Fitting a minibinder to a GAF domain

The site on this GAF domain-containing protein from Pseudomonadota posed a problem of both shape and polarity. Its strands offered backbone amides and carbonyls in need of hydrogen-bond partners, while the leucines, isoleucines and methionines around them needed nonpolar cover, and arginines and glutamates lay close by. All structures and outcomes described here were computed, so they are plausible predictions that no experiment has verified.

Target sequence: MTPERGLAVRGPRSLLRQIREVMAGGGPAQGRLDMVVRIIAGSMVAEVCSIYLRRATGEMELFATEGLRPDAVHVTRLKAGEGLVGEIVRLGRPLNLSEAPLHPSFSYRPETGEDPFHAFLGVPL

Starting binder: QFLFSSEEEEEEEEEEEEEERIFRNGDALLVYQGRFEDVEEYREAARMLLRVADEFRRELRRLRNQ

Structure prediction before any mutation:
Amino acid sequence: MTPERGLAVRGPRSLLRQIREVMAGGGPAQGRLDMVVRIIAGSMVAEVCSIYLRRATGEMELFATEGLRPDAVHVTRLKAGEGLVGEIVRLGRPLNLSEAPLHPSFSYRPETGEDPFHAFLGVPL
Amino acid sequence: QFLFSSEEEEEEEEEEEEEERIFRNGDALLVYQGRFEDVEEYREAARMLLRVADEFRRELRRLRNQ
Repeated sequence: MTPERGLAVRGPRSLLRQIREVMAGGGPAQGRLDMVVRIIAGSMVAEVCSIYLRRATGEMELFATEGLRPDAVHVTRLKAGEGLVGEIVRLGRPLNLSEAPLHPSFSYRPETGEDPFHAFLGVPL
Repeated sequence: QFLFSSEEEEEEEEEEEEEERIFRNGDALLVYQGRFEDVEEYREAARMLLRVADEFRRELRRLRNQ
């Protein structure tokens, strides 16, 4: 493979620059976050990348995804302390699990289509 | 009374304001999932995601402080 355009742009720096540019751009949050999850999933050879946002009710809502079912966006919600998502928010630190369904806080959400994906890495932003 | 805006324009502005409020006032979580049958492949992805999350966190903080 031949290096192309800016030999250093293919690594992590290029990914982070793309994300920064998308987030700094104008436009609705929905469109920006949709693009971010697509960029991350495509660049990291990820099967799934998602962003959850906390609603005024305190629930974490699936706001953007690449890899889960689009029908789950703005539908899947997890209460405070519920599921791995609620657990991360409660503790304020990441969860890194090779077998997510074995975790005591795991809360299965069939509408997302997440069954095949055993590994879970969630990072609070 | 303001009557010059179209109803479509007002609805779009209200959606954008609600989305930006969620951005500014809510917690966010970045989630990465997969099958990852190779432990080293999984660990490399996790390291990269943590770096991505750091940059994303900084950008969200900047937007929240506007």

The starting binder, 66 residues long, threaded a strand between target strands, pairing with Val48 to Tyr52 on one side and His118 to Leu125 on the other. Its first helix lay against the target's Arg32 and Arg55, and its second covered a nonpolar surface that included Leu16, Met23 and Ile40. Each step mutated the parent, meaning the best design up to that point.

1. Val31→Phe in the binder's strand produced looser predicted binding than the parent. Valine had hydrogen-bonded to the backbone of target Ser50 and rested against Tyr52 and Phe120. The ring kept all this and reached target Val85, Ile88 and Gly122, but binder Leu29 lost Gly122. The extra bulk may have crowded the site, and β-branched valine is also a natural strand former.

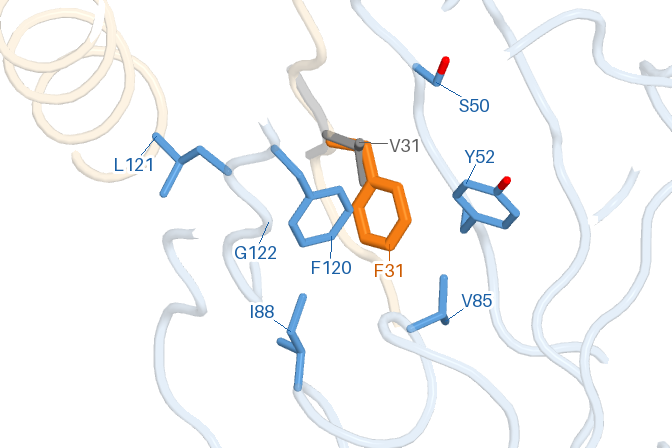
Val31→Phe near target Ser50, Tyr52, Val85 and Phe120, with the old side chain gray, the new one orange and target residues blue. These views use one predicted model apiece and draw its polar contacts as dashes; only those that persist from model to model count as bonds in the text.

2. The Tyr42→Trp variant was predicted to bind the target better, and it became the parent. In the binder's second helix, tyrosine had touched target Asn96, Leu97 and Ala119, with hydrogen bonds to Asn96 and the backbones of Leu97 and Phe120. Tryptophan kept only the Asn96 bond and lay against Ala119, Phe120 and Leu121. Its broader nonpolar face apparently more than repaid the lost hydrogen bonds.

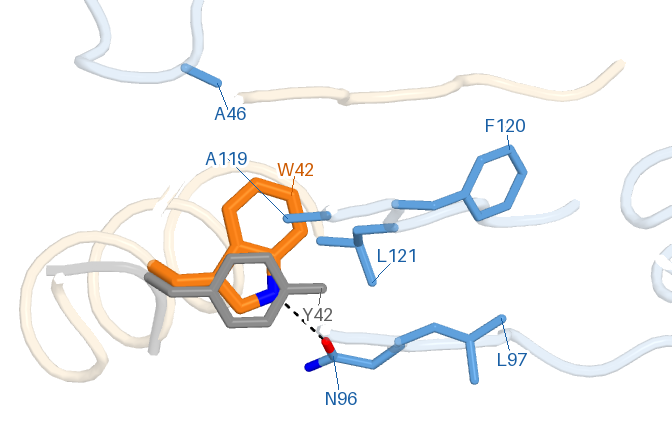
Tyr42→Trp beside target Asn96, Leu97, Ala119, Phe120 and Leu121.

3. With Phe23→Ile and Leu29→Thr installed, the binder was predicted to be superior, and both were carried forward. In the first helix, Ile23 kept target Ala29 and Leu33 and exchanged Met23 for Leu53. In the strand, Thr29 retained the backbone bond to target Tyr52 and contact with Val85 and Ile88, but gave up side-chain contact with Tyr52 and Gly122 to Pro124. Binder Glu19 also gained a salt bridge to target Arg55. The smaller side chains may have let the binder settle better, though neither could be credited alone.

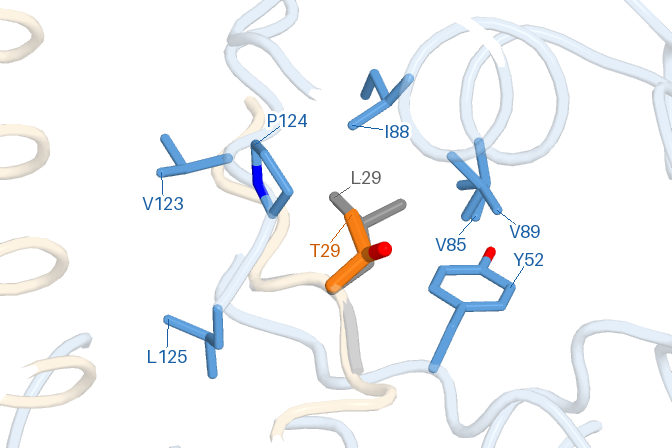
Leu29→Thr among target Tyr52, Val85, Ile88 and Pro124.

4. Val31→Tyr with Phe56→Val gave far looser predicted binding than the parent. Tyr31 added contacts with target Ser50 and Val85. In the second helix, Phe56 had covered target Ile19, Met23, Val36 and Leu125, whereas valine reached only Leu125. Crowding at the strand and a gap under the helix could both have contributed.

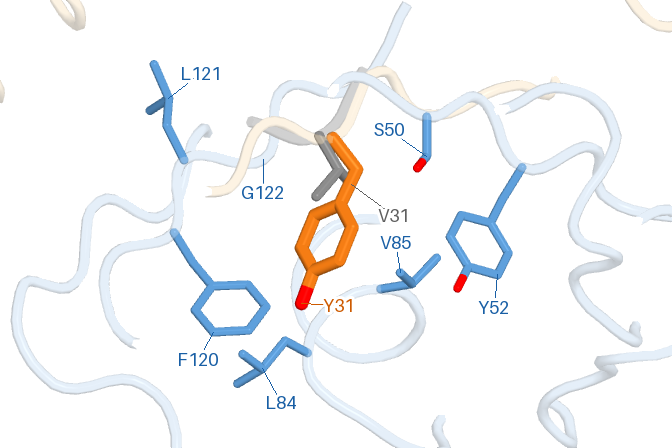
Val31→Tyr near target Ser50, Tyr52, Val85 and Phe120.

5. The variant carrying Ile23→Phe and Glu55→Arg was predicted to bind worse, and the parent stayed. The restored ring touched target Met23 and Arg32 but lost Leu53. Binder residue 55, in the second helix, touched target Leu16 with either charge. The result was consistent with an aliphatic preference at 23, although the charge reversal could also have been responsible.

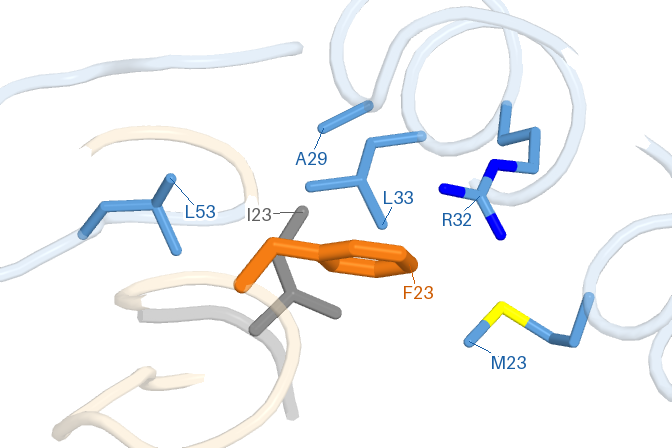
Ile23→Phe beside target Met23, Ala29, Arg32, Leu33 and Leu53.

6. With Glu20→Asp and Phe56→Asp installed, the binder was expected to be far inferior. Asp20, in the first helix, preserved the salt bridge to target Arg32. Asp56 lost all of the ring's partners and touched only target Leu16. A carboxylate is costly to desolvate against a nonpolar surface, which made Asp56 the likelier culprit.

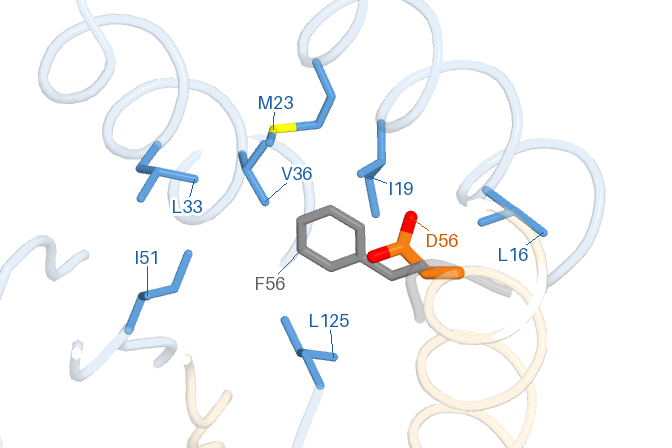
Phe56→Asp facing target Leu16, Ile19, Met23, Val36 and Leu125.

7. Leu50→Tyr in the second helix produced predicted binding equivalent to the parent's, so it was not kept. Leucine had touched target Pro94 and Leu121, and tyrosine added Val123. The position seemed to have room for a ring without needing one.

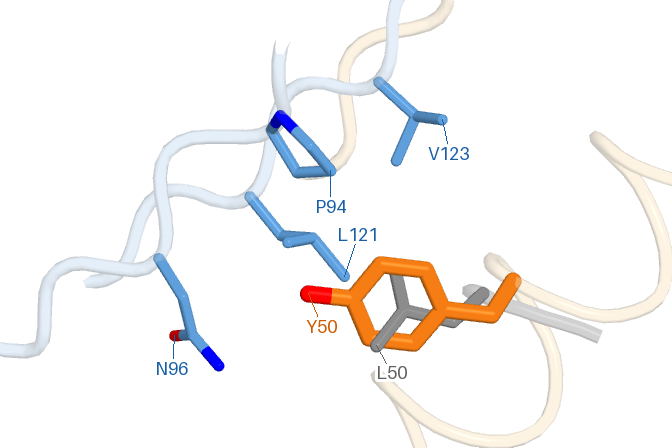
Leu50→Tyr near target Pro94, Leu121 and Val123.

8. The Val31→Gln variant was computed to bind far worse. Glutamine kept valine's contacts and added a hydrogen bond to the backbone of target Ser50. That bond presumably failed to pay for placing a polar amide against target Tyr52 and Phe120. Taken with the aromatic variants, this suggested a site suited to something both compact and nonpolar.

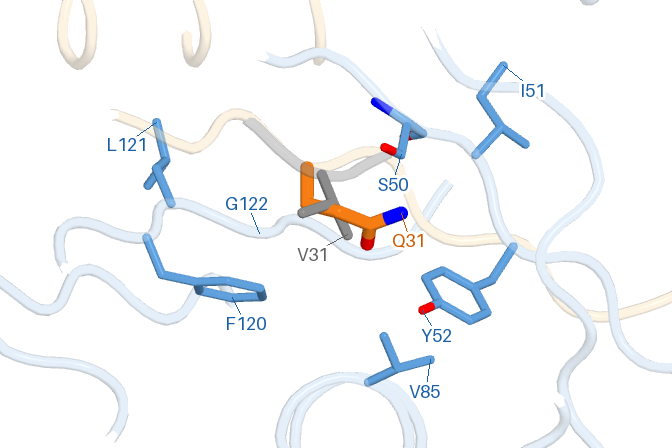
Val31→Gln beside target Ser50, Tyr52 and Phe120.

9. With Glu19→Gln installed in the first helix, the binder was modelled as inferior. Glutamate had touched target Phe63 and Arg55, forming a salt bridge with the latter, while glutamine kept only Phe63. Since the two side chains are nearly the same shape, the missing charge was the natural explanation.

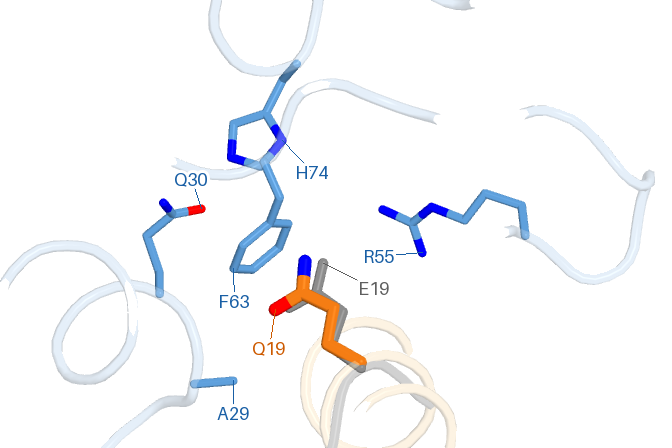
Glu19→Gln near target Arg55 and Phe63.

10. Leu49→Phe in the second helix produced tighter predicted binding, and this design became the parent. Leucine had touched only target Leu121, whereas phenylalanine also reached Ile40, Met44 and Val123. The ring appeared to fill spare nonpolar space between the target's helix and strand.

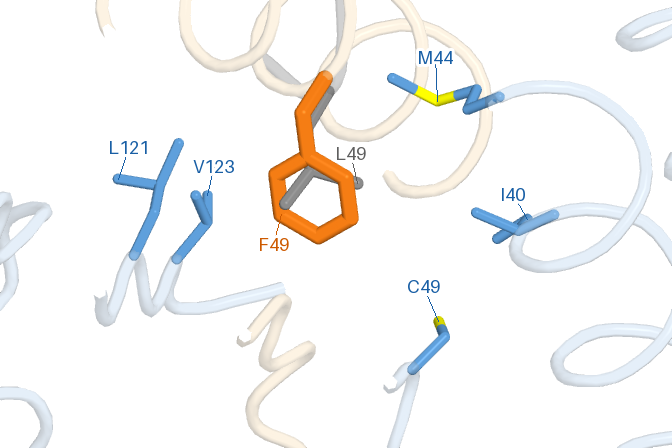
Leu49→Phe among target Ile40, Met44, Leu121 and Val123.

11. The Val52→Tyr variant was expected to bind worse than this new parent. Tyrosine kept valine's contacts with target Leu15, Leu16, Ile40 and Met44 and added a hydrogen bond to Ser43. However, its neighbors on the binder helix, Leu50 and Ala53, lost target Pro94 and Val123 respectively, as though the larger residue had wedged the helix away.

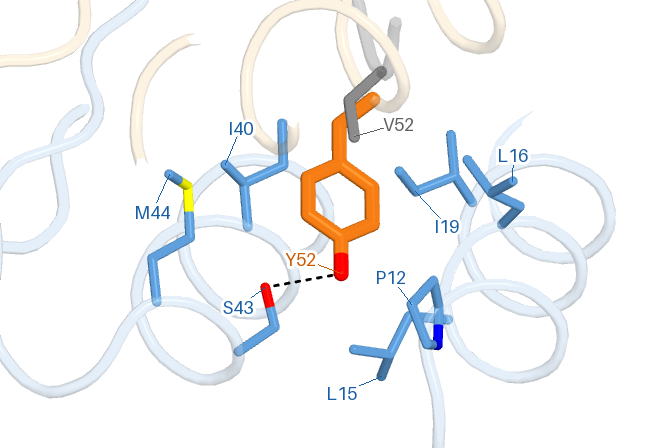
Val52→Tyr among target Leu15, Leu16, Ile40, Ser43 and Met44.

12. With Phe56→Trp installed, the binder was predicted to be inferior. The indole kept target Ile19, Met23, Val36 and Leu125 but traded Ile51 for Leu33. Elsewhere, binder Ile23, Ala28 and Val52 lost contact with target Ala29, Leu125 and Ile40 respectively. The pocket seemed to accept the bigger ring only at its neighbors' expense.

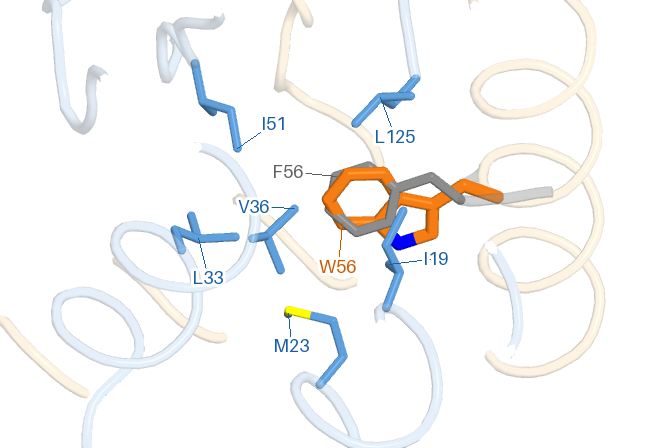
Phe56→Trp among target Ile19, Met23, Leu33, Val36, Ile51 and Leu125.

13. Phe36→Pro with Asn65→Arg left predicted binding about equal to the parent's, and neither was retained. In the loop after the binder's strand, Phe36 had only grazed target Ala119. Proline touched both Ala119 and His118 and made a backbone hydrogen bond to the latter, but binder Arg35 lost its packing against target Glu47, perhaps offsetting the gain. Residue 65, near the binder's end, made no lasting contact in either form.

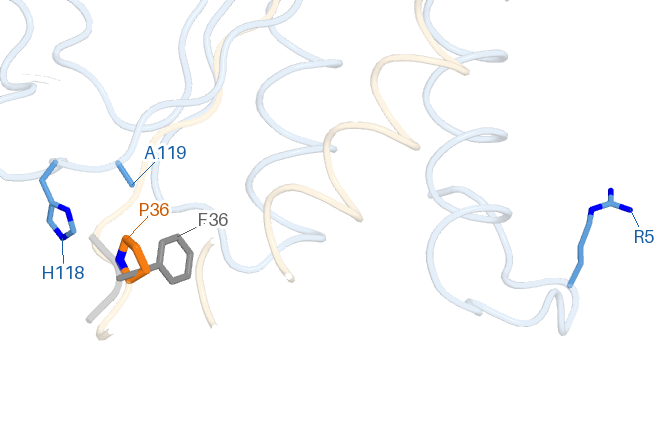
Phe36→Pro beside target His118 and Ala119.

14. The Ile23→Leu variant was predicted to bind about equally well, so isoleucine stayed. Leucine kept target Leu33 and exchanged Ala29 and Leu53 for Met23. This nonpolar patch apparently accepted either branching pattern.

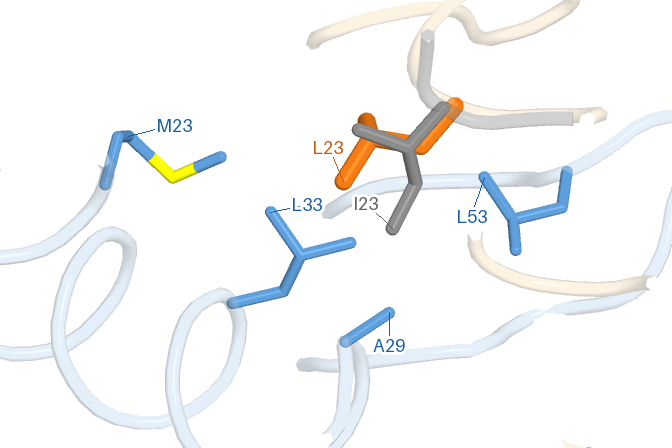
Ile23→Leu near target Met23, Ala29, Leu33 and Leu53.

15. With Glu15→Arg installed in the first helix, the binder was predicted to be equivalent, and the parent stood. Glutamate had formed a salt bridge with target Arg55, while arginine found no stable partner. This bridge seemed dispensable, perhaps because binder Glu19 still engaged the same arginine.

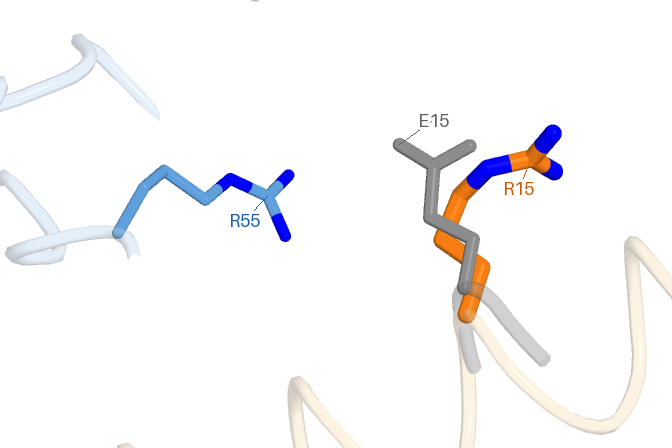
Glu15→Arg near target Arg55.

16. Ile22→Arg with Phe36→Pro produced far looser predicted binding. In the first helix, Ile22 had lain against target Leu53 and Arg55, and arginine replaced those contacts with a hydrogen bond to the backbone of Arg54. Binder Glu15 and Glu19 both lost their salt bridges to target Arg55. Pro36 again touched target His118 and Ala119. Because proline had been tolerated in step 13, suspicion fell on the new positive charge beside the target's arginines.

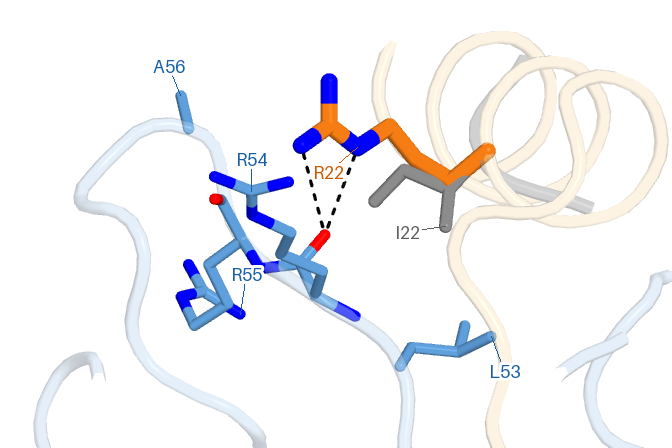
Ile22→Arg beside target Leu53, Arg54 and Arg55.

17. The Phe56→Ala variant was computed to bind far worse. Alanine only brushed target Ile19 and Leu125 and lost Met23, Val36 and Ile51 altogether. This mutation isolated the cost of removing the ring, most likely an unfilled hydrophobic pocket, and supported that reading of steps 4 and 6.

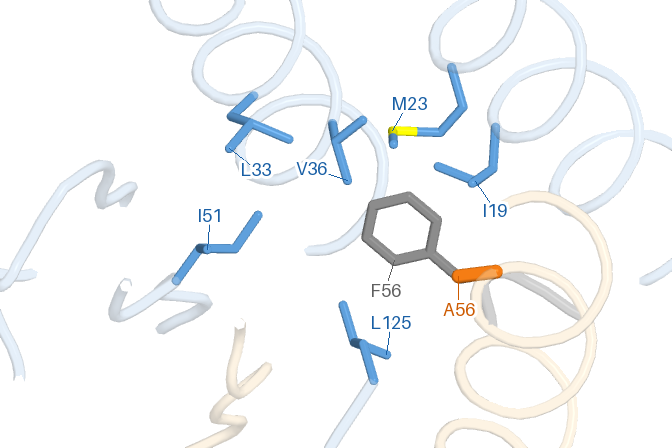
Phe56→Ala facing target Ile19, Met23, Val36, Ile51 and Leu125.

18. With Ile22→Ala and Thr29→Ile installed, the binder was expected to be equivalent, and the parent was retained. Ala22 kept target Leu53 but lost Arg55. Ile29 preserved threonine's contacts and added target Met60, Val89 and Gly122 to Pro124. A loss at one position may have cancelled a gain at the other, or both may have been nearly neutral.

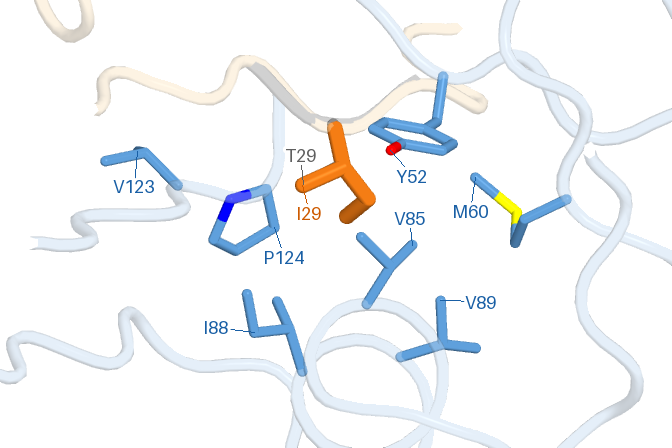
Thr29→Ile among target Tyr52, Met60, Val85, Ile88, Val89 and Pro124.

The best design overall came from step 10 and carried Phe23→Ile, Leu29→Thr, Tyr42→Trp and Leu49→Phe. It was predicted to bind far better than the starting binder, with a confidently modelled interface.

Final binder: QFLFSSEEEEEEEEEEEEEERIIRNGDATLVYQGRFEDVEEWREAARMFLRVADEFRRELRRLRNQ

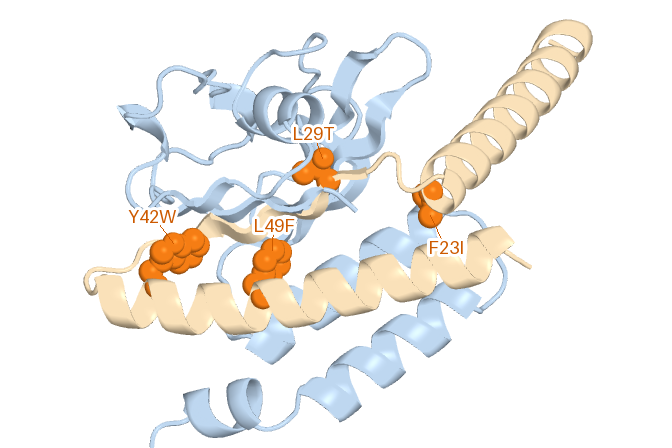
The final complex, with the target pale blue, the binder pale orange and side chains that differ from the start as orange spheres.

For this target, the predictions favored a binder whose strand, residues 28 to 34, paired with target backbone on both sides, with compact, nonpolar valine at 31. On the second helix they favored tryptophan at 42, phenylalanine at 49 and 56, and the smaller valine at 52. On the first helix they favored glutamate at 19, facing target Arg55, and accepted isoleucine or leucine at 23. Binder positions 15 and 50 looked permissive, as did 29 and 36, though those two were changed only in combination.

The predictions argued against bulk or polarity at binder position 31, tyrosine at 52, a smaller, charged or larger residue at 56, and probably a positive charge at 22. Extra contacts or hydrogen bonds alone did not ensure better predicted binding, and the larger side chains that helped appeared to fill nonpolar space that was already available.